# Minibinder design against a HigA family antidote protein

The target is a HigA family addiction module antidote protein from Desulfovibrionaceae.

Target sequence: MADFTPIHPGEVLLKDFIEPLEVSHDKLAADLCTSEQHMGEIITGNRSITVETAMRLASFFGTSPQFWLNMQHQYDLVVFQKNNGGNGC

Starting binder sequence: MEKFEIFEELMKEMLKLYSRARKKLKKASEEGDEEAKEEIKSKFFYPIKKIFDELEELAKEIDEELSEEEKEYWKNRVRVLFLLKDEFYKLFNQ

Predicted structure:
């Protein structure tokens, strides 16, 4: 199956924030009030960024919460549109 | 391909400068030091803006070279760039 490749905000978190800023995964998971496993699922695109996570990411990295939520919203829309052609319900 | 790698490297450099500016501005605000805030803004604004200008130009060049299939991913990446630019202006226009 050809993957339509929308960018999950977890990819942005990893490539644009964690790696360039050399953020400790342990410290970030603690500040997000989550496990490293849960954070890893976000980073791999297997878990959505919730409002709570977006607020904590905004505080940690100094963005707005909307930065993270807008990316998650766009990702969800693209995924829904890719599924729209074949799914009744 | 080489342009895409340059784009990603410039993104990383911009985010490093942005992070430094943000940390310094946060400290100055906590201390109520308006003179330091203005000094930090003057030091960091144009270097970061210059990188955004380079990223935007490079994004157009890359777009012109891509197939229709490749353009979908690229449009999403460019959207991230513009979302980051919005965050940059929010920080410096406070």

All structures and binding effects described here are computed predictions rather than measurements.

## Step 1: Leu15 to Trp, Asn76 to Ile

With Leu15 to Trp in binder helix 1 and Asn76 to Ile in helix 3, the variant ranks far worse than its parent, the starting design. In the parent, Leu15 lies against target Asp16 and Phe17, and Asn76 against target Ile7. The variant cannot be placed reliably on the target. The indole may be too bulky, but neither edit can be singled out, and both are dropped.

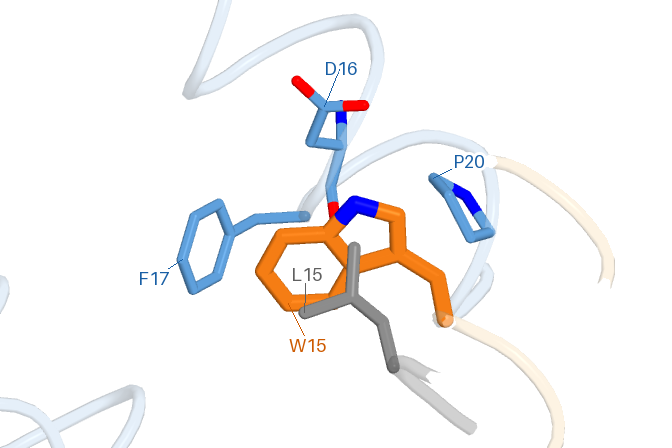
Binder Leu15 to Trp, with the old side chain in gray, the new one in orange, and target Asp16, Phe17 and Pro20 in blue. Here and below, any dashes link polar atoms that lie close in one sampled model; the description keeps to bonds found in a majority of the models.

## Step 2: Lys12 to Glu, Arg77 to Phe

Lys12 to Glu in binder helix 1 and Arg77 to Phe in helix 3 make predicted affinity fall sharply. The parent's Lys12 rests on target Pro20, while its Arg77 touches target Ile7 and forms a salt bridge with target Asp16. The variant's binding mode is uncertain, but removing positive charge near an acidic surface is a plausible cost. The parent stays.

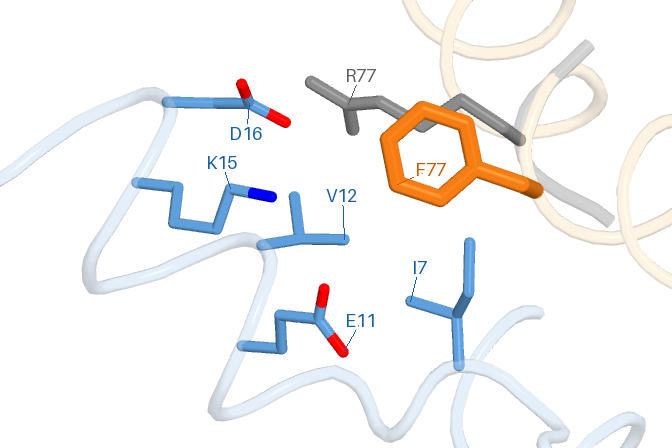
Binder Arg77 to Phe near target Ile7, Glu11 and Asp16, with the variant superimposed on the parent's pose.

## Step 3: Asn76 to Val, Glu87 to Met

Asn76 to Val and Glu87 to Met, both in binder helix 3, leave predicted binding essentially unchanged. Val76 still touches target Ile7 and adds Met71. Glu87 hydrogen-bonds to target Ser64 and lies against Thr63 and Phe67, whereas Met87 meets target Phe17 in a shifted pose. Binder Tyr18 also loses its hydrogen bond to the target Gly62 backbone. New nonpolar contacts may offset the lost polar ones. Neither edit is kept.

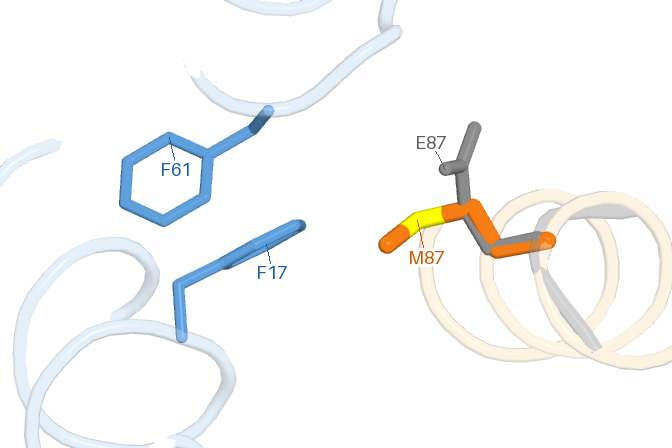
Binder Glu87 to Met near target Phe17 and Phe61, with the parent superimposed on the new pose.

## Step 4: Arg79 to Ser, Leu83 to Ile

After Arg79 to Ser and Leu83 to Ile in binder helix 3, predicted binding is greatly reduced. Arg79 only grazes target Asn70 and Gln74, and serine makes no lasting contact. Ile83, like leucine, touches target Phe67. Farther away, binder Arg22 loses target Phe61 and binder Leu84 loses target Phe17. The small local changes do not explain so large a fall. Both edits are dropped.

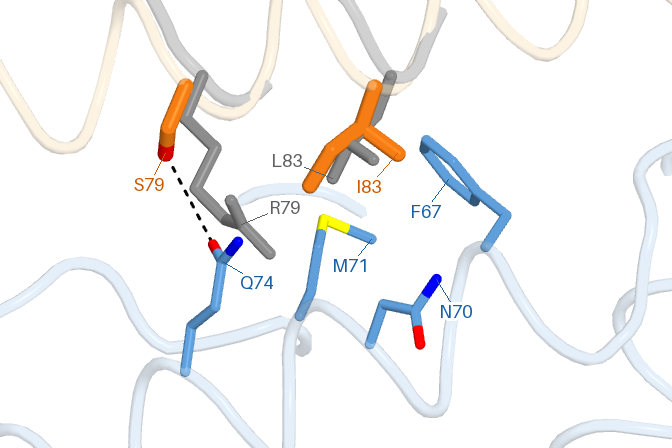
Binder Leu83 to Ile and Arg79 to Ser beside target Phe67, Asn70, Met71 and Gln74.

## Step 5: Leu15 to Tyr, Lys16 to Val

The binder with Leu15 to Tyr and Lys16 to Val, both in helix 1, ranks worse. Tyr15 hydrogen-bonds to target Asp16 and reaches Pro20, but gives up leucine's contact with Phe17. Binder Val16 loses lysine's faint touch on target Pro20 and Leu21. The new hydrogen bond may not repay the lost packing. The parent stays.

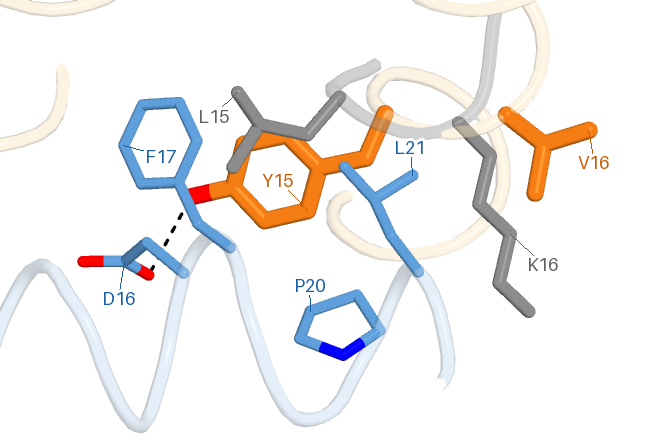
Binder Leu15 to Tyr and Lys16 to Val opposite target Asp16, Phe17, Pro20 and Leu21.

## Step 6: Tyr73 to Asn, Arg77 to Val

With Tyr73 to Asn and Arg77 to Val in binder helix 3, predicted affinity falls steeply. Both parent residues lean on target Ile7, with Tyr73 hydrogen-bonding to target Glu11 and Arg77 pairing with target Asp16. The shorter replacements probably cannot reach these carboxylates, though there is no dependable model of the complex to check. Neither is kept.

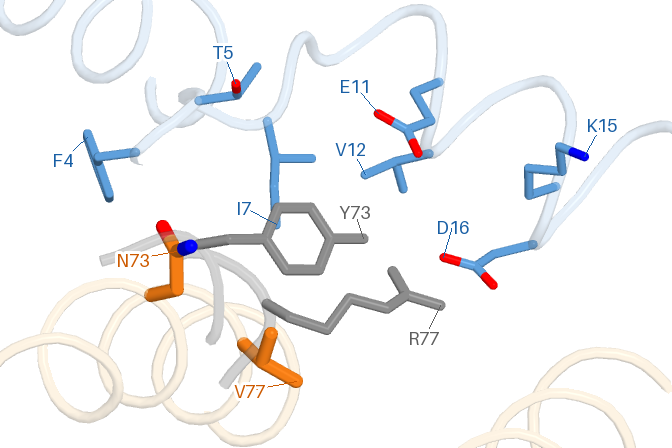
Binder Tyr73 to Asn and Arg77 to Val near target Ile7, Glu11, Lys15 and Asp16.

## Step 7: Lys16 to Met, Glu87 to Thr

Lys16 to Met in binder helix 1 and Glu87 to Thr in helix 3 give a design that ranks far worse and is discarded. Its position on the target is unresolved. In the parent, Lys16 is peripheral, while Glu87 hydrogen-bonds to the backbone and side chain of target Ser64. Losing those bonds may contribute, but cannot be the whole explanation, since the Met87 variant holds level without them.

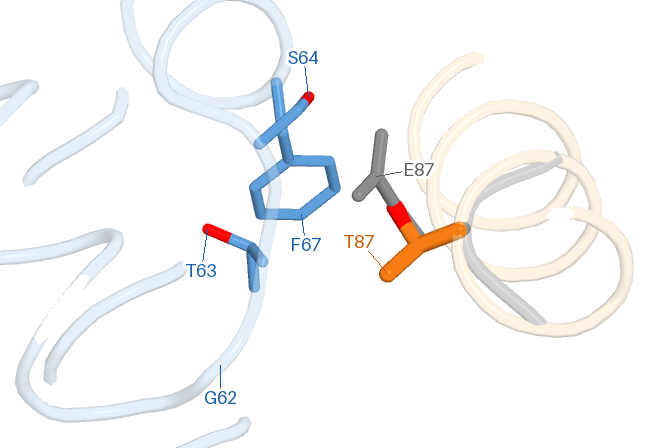
Binder Glu87 to Thr near target Thr63, Ser64 and Phe67, with the variant superimposed on the parent's pose.

## Step 8: Leu15 to Ile, Leu84 to Arg

Pairing Leu15 to Ile in binder helix 1 with Leu84 to Arg in helix 3 leaves predicted affinity about the same. Ile15 keeps target Asp16 and trades Phe17 for Pro20 and Leu21. Arg84 preserves leucine's contacts with target Phe17 and Phe67, presumably through its aliphatic stem. Packing seems broadly conserved, and the parent is retained.

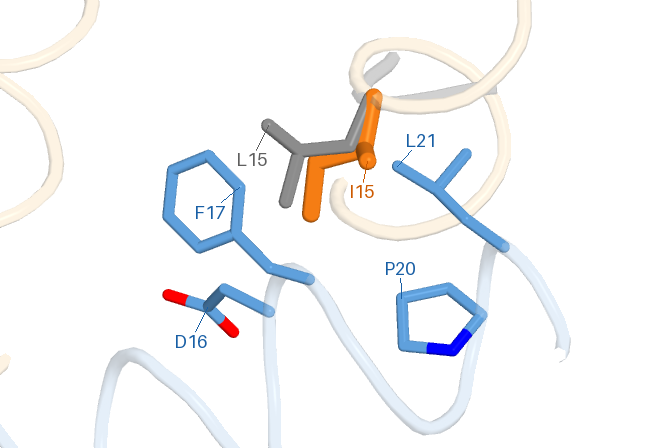
Binder Leu15 to Ile among target Asp16, Phe17, Pro20 and Leu21.

## Step 9: Arg22 to Lys, Leu83 to Trp

Arg22 to Lys in binder helix 1 and Leu83 to Trp in helix 3 reduce predicted binding. Lys22 still touches target Gly62 but loses arginine's packing and backbone hydrogen bond at Phe61. Trp83 extends from target Phe67 to Asn70, Met71 and Gln74. The wider footprint may fail to compensate for the lost arginine, or may itself fit poorly. Both edits are dropped.

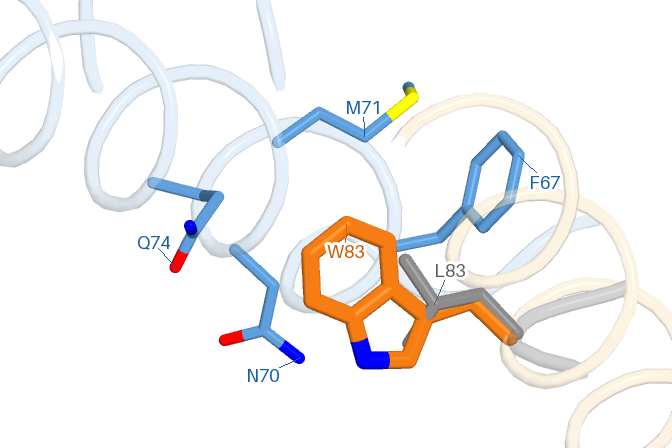
Binder Leu83 to Trp beside target Phe67, Asn70, Met71 and Gln74.

## Step 10: Lys26 to Gln, Val80 to Ile

With Lys26 to Gln in binder helix 1 and Val80 to Ile in helix 3, predicted affinity rises. Position 26 has no persistent target contact before or after. Val80 touches target Val12, and isoleucine's extra carbon also reaches Ile7. Fuller packing on this nonpolar patch is the likelier cause, although the edits are not tested apart. This variant becomes the parent.

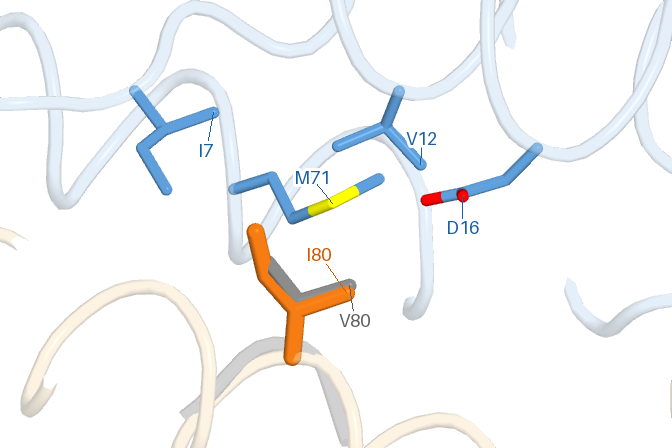
Binder Val80 to Ile near target Ile7, Val12, Asp16 and Met71.

## Step 11: Met11 to Lys, Leu84 to Phe

Met11 to Lys in binder helix 1 and Leu84 to Phe in helix 3 improve predicted binding. Methionine only skims target Asp16, whereas lysine forms a salt bridge with it. Phe84 keeps target Phe17 and Phe67 and adds Thr63.

Elsewhere, binder Lys12 gains a salt bridge with target Glu22, binder Glu8 no longer sits near the like charge of target Asp16, and binder Leu15 moves onto target Pro20 and Leu21. Better charge matching and aromatic packing may both help. Both edits pass into the new parent.

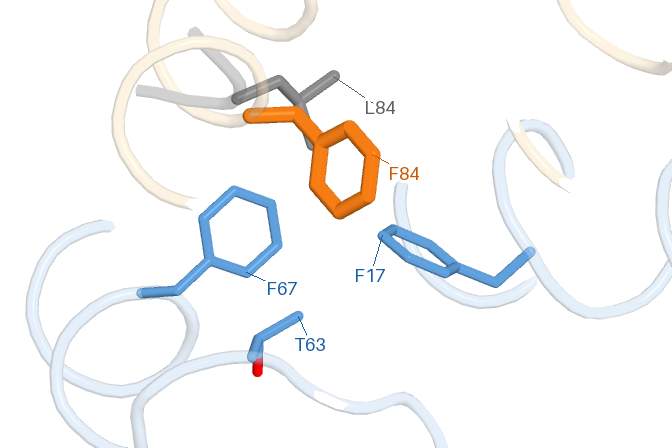
Binder Leu84 to Phe beside target Phe17, Thr63 and Phe67.

## Step 12: Leu15 to Arg, Arg77 to Tyr

Carrying Leu15 to Arg in helix 1 and Arg77 to Tyr in helix 3, the binder ranks far worse. Arg15 leaves target Pro20 and Leu21 for Phe17 and a salt bridge with Asp16. Tyr77 keeps target Ile7 but loses Lys15 and the Asp16 bridge. The links from binder Lys12 to target Glu22 and binder Tyr73 to target Glu11 also break. A bridge from position 15 apparently cannot replace this network. The parent stays.

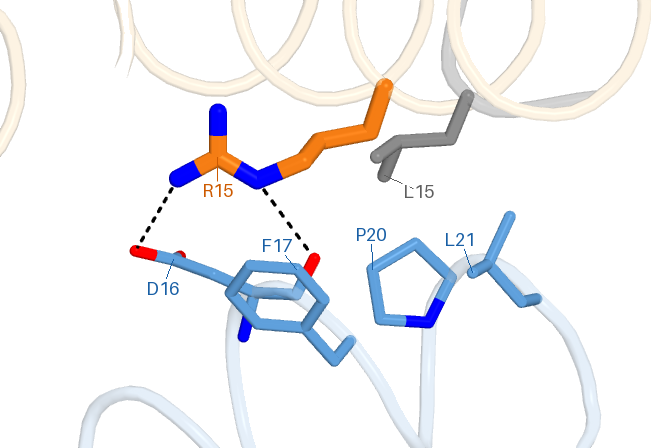
Binder Leu15 to Arg near target Asp16, Phe17, Pro20 and Leu21.

## Step 13: Ala21 to Phe, Asn76 to Gln

After Ala21 to Phe in binder helix 1 and Asn76 to Gln in helix 3, predicted affinity falls. Position 21 stays out of steady contact. Gln76 trades target Phe4 for Pro6 and hydrogen-bonds to the backbone of Thr5 and Ile7. Binder Arg22 loses its hydrogen bond to the target Phe60 backbone, and binder Glu87 loses target Thr63. These mixed changes offer no clear cause. Neither edit is kept.

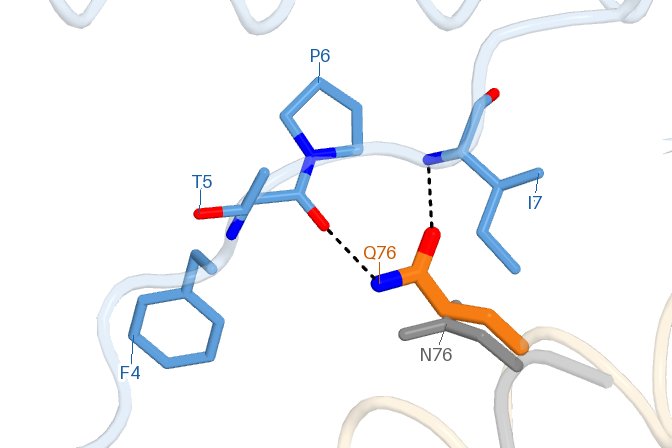
Binder Asn76 to Gln alongside target Phe4, Thr5, Pro6 and Ile7.

## Step 14: Asn76 to Trp, Arg77 to Tyr

Asn76 to Trp and Arg77 to Tyr, neighbors in binder helix 3, greatly reduce predicted binding. Trp76 keeps target Phe4 and Ile7 and adds Pro6, Gln74 and Val78. As in step 12, Tyr77 lacks the salt bridge to target Asp16, and the polar links to target Glu11 and Glu22 disappear. The repeated pattern suggests that Arg77 matters more than added nonpolar surface. The parent is retained.

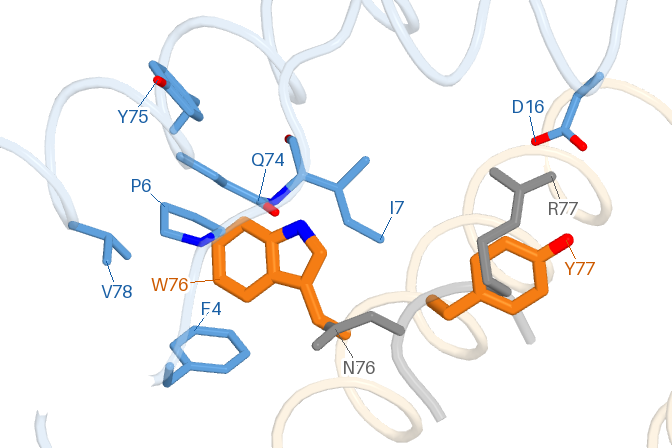
Binder Asn76 to Trp and Arg77 to Tyr near target Phe4, Pro6, Ile7, Asp16, Gln74 and Val78.

## Step 15: Lys12 to Arg, Phe84 to Met

With Lys12 to Arg in binder helix 1 and Phe84 to Met in helix 3, predicted binding is about level. Arg12 reproduces lysine's contact with target Pro20 and its salt bridge with Glu22. Met84 keeps target Phe17 and Phe67 and exchanges Thr63 for Asp16. Both replacements seem to do much the same job as the originals, and neither is adopted.

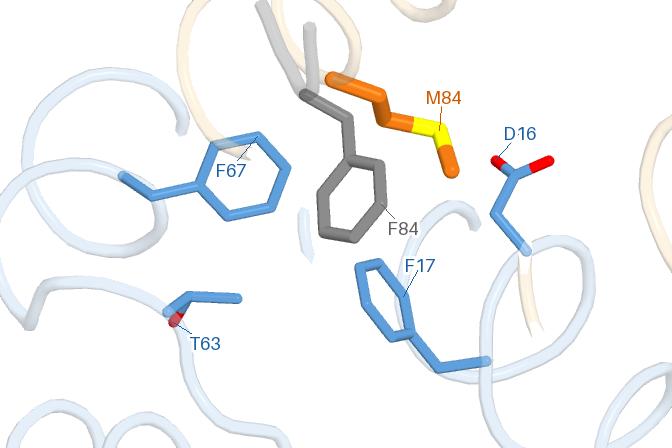
Binder Phe84 to Met among target Asp16, Phe17, Thr63 and Phe67.

## Step 16: Tyr73 to Lys, Leu83 to Tyr

Tyr73 to Lys and Leu83 to Tyr in binder helix 3 bring a large fall in predicted affinity. Lys73 loses tyrosine's hold on target Ile7 and Glu11, despite a charge that could suit glutamate. Tyr83 adds target Asn70 to Phe67 and Met71, while binder helix 1 loses contacts with target Pro20, Leu21 and Glu22. The losses probably outweigh that gain. Both edits are dropped.

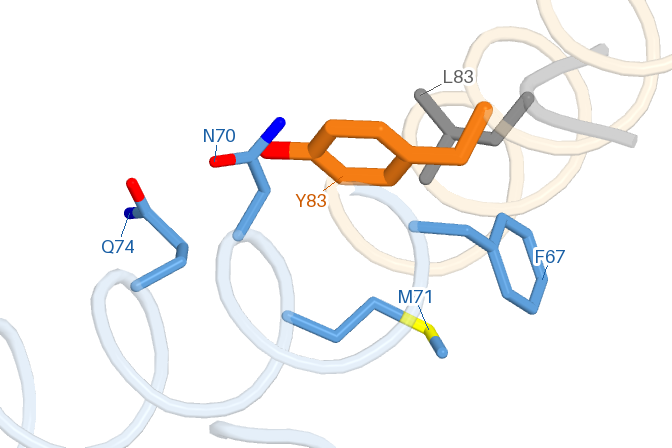
Binder Leu83 to Tyr beside target Phe67, Asn70, Met71 and Gln74.

## Step 17: Lys12 to Leu, Leu15 to Gly

The binder with Lys12 to Leu and Leu15 to Gly in helix 1 ranks far worse. Leu12 still meets target Pro20 but cannot form a salt bridge with Glu22. Gly15 has no side chain to cover target Pro20 and Leu21, and glycine may also destabilize the helix. The parent stays.

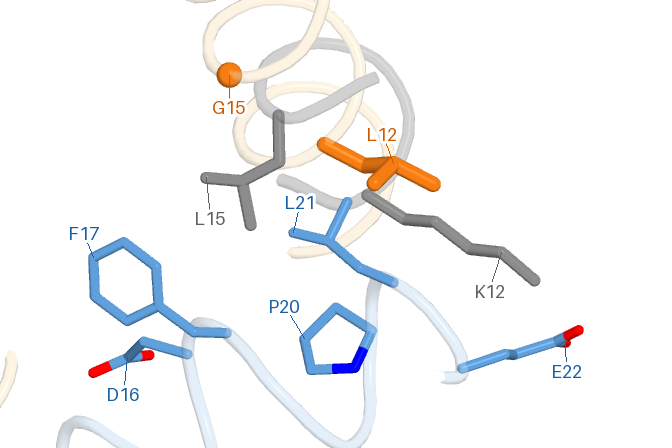
Binder Lys12 to Leu and Leu15 to Gly opposite target Asp16, Phe17, Pro20, Leu21 and Glu22.

## Step 18: Tyr18 to Phe, Tyr73 to Arg

Following Tyr18 to Phe in binder helix 1 and Tyr73 to Arg in helix 3, predicted binding is much reduced. Phe18 rests on target Gly62 but lacks the hydroxyl that bonds to its backbone. Arg73 loses target Ile7 and Glu11 and finds no stable partner. Each tyrosine combines packing with hydrogen bonding, so either loss could matter. Neither edit is kept.

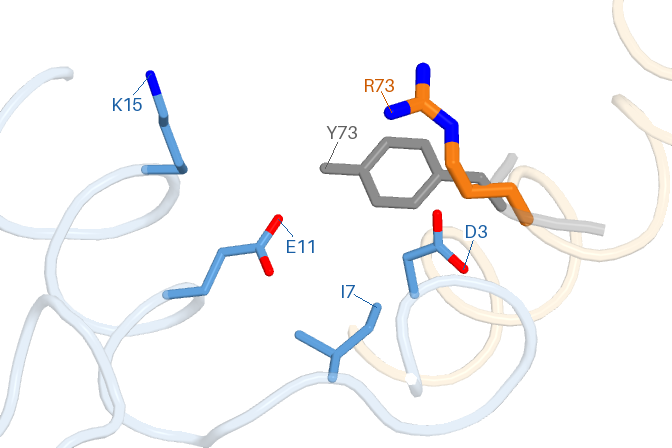
Binder Tyr73 to Arg near target Asp3, Ile7, Glu11 and Lys15.

## Step 19: Lys12 to Tyr, Arg77 to Val

With Lys12 to Tyr in binder helix 1 and Arg77 to Val in helix 3, predicted affinity falls sharply. Tyr12 loses target Pro20 and Glu22, while Val77 keeps only target Ile7. Removing the salt bridges to target Glu22 and Asp16 is the likely cost. The parent is retained.

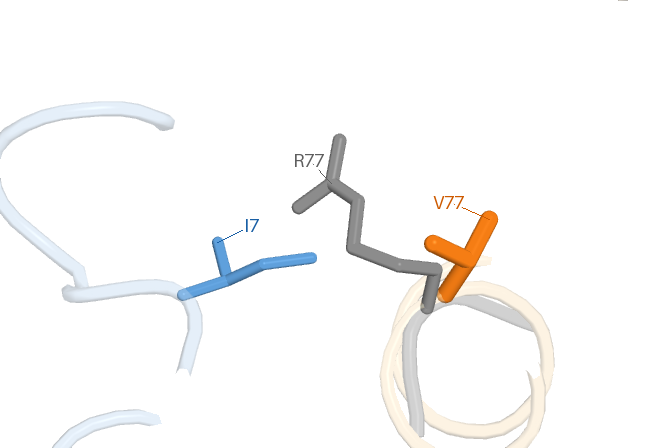
Binder Arg77 to Val beside target Ile7, with the parent superimposed on the new pose.

## Final design: Met11 to Lys, Lys26 to Gln, Val80 to Ile, Leu84 to Phe

The best design carries the edits from steps 10 and 11. It ranks far better than the start, and its interface is predicted with confidence.

Final binder sequence: MEKFEIFEELKKEMLKLYSRARKKLQKASEEGDEEAKEEIKSKFFYPIKKIFDELEELAKEIDEELSEEEKEYWKNRVRILFLFKDEFYKLFNQ

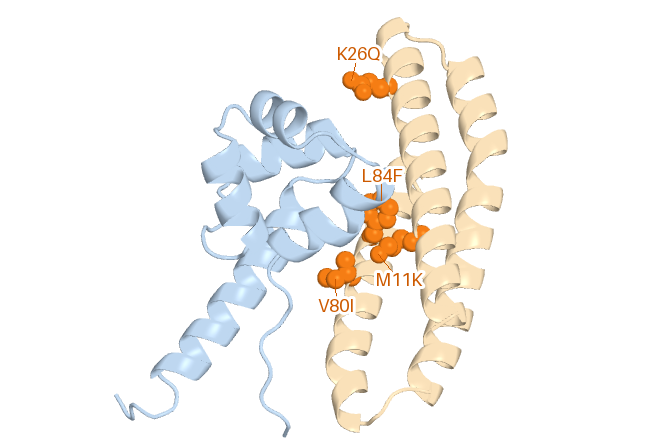
The whole final complex, with the target in pale blue, the binder in pale orange and the side chains that differ from the start as orange spheres.

## What the predictions favor

The predictions favor nonpolar packing from binder helix 3, flanked by polar contacts. Because edits come in pairs, the preferences at single positions are inferences.

In the nonpolar center, binder Ile80 covers target Val12 and Met71 in the final model, Leu83 meets target Phe67 and Met71, and Phe84 meets target Phe17, Thr63 and Phe67. Position 84 seems tolerant of long side chains that preserve contact with the target's rings. Position 83 appears to prefer leucine, since variants with Ile, Trp or Tyr all rank lower.

The target's acidic residues favor well-placed partners: binder Lys11 and Arg77 for Asp16, Lys or Arg at binder position 12 for Glu22, and binder Tyr73 for Glu11. Binder position 15 suits Leu or Ile against target Pro20 and Leu21. Binder Tyr18, Arg22 and Glu87 supply hydrogen bonds along the target stretch from Phe60 to Ser64.

The clearest thing to avoid is replacing binder Tyr73 or Arg77, as every variant that does so ranks far worse. The predictions also disfavor variants with an aromatic residue, Arg or Gly at position 15, or without a positive charge at position 12. Larger side chains at 76 and 83 reach more of the target, yet none of those variants improves predicted binding.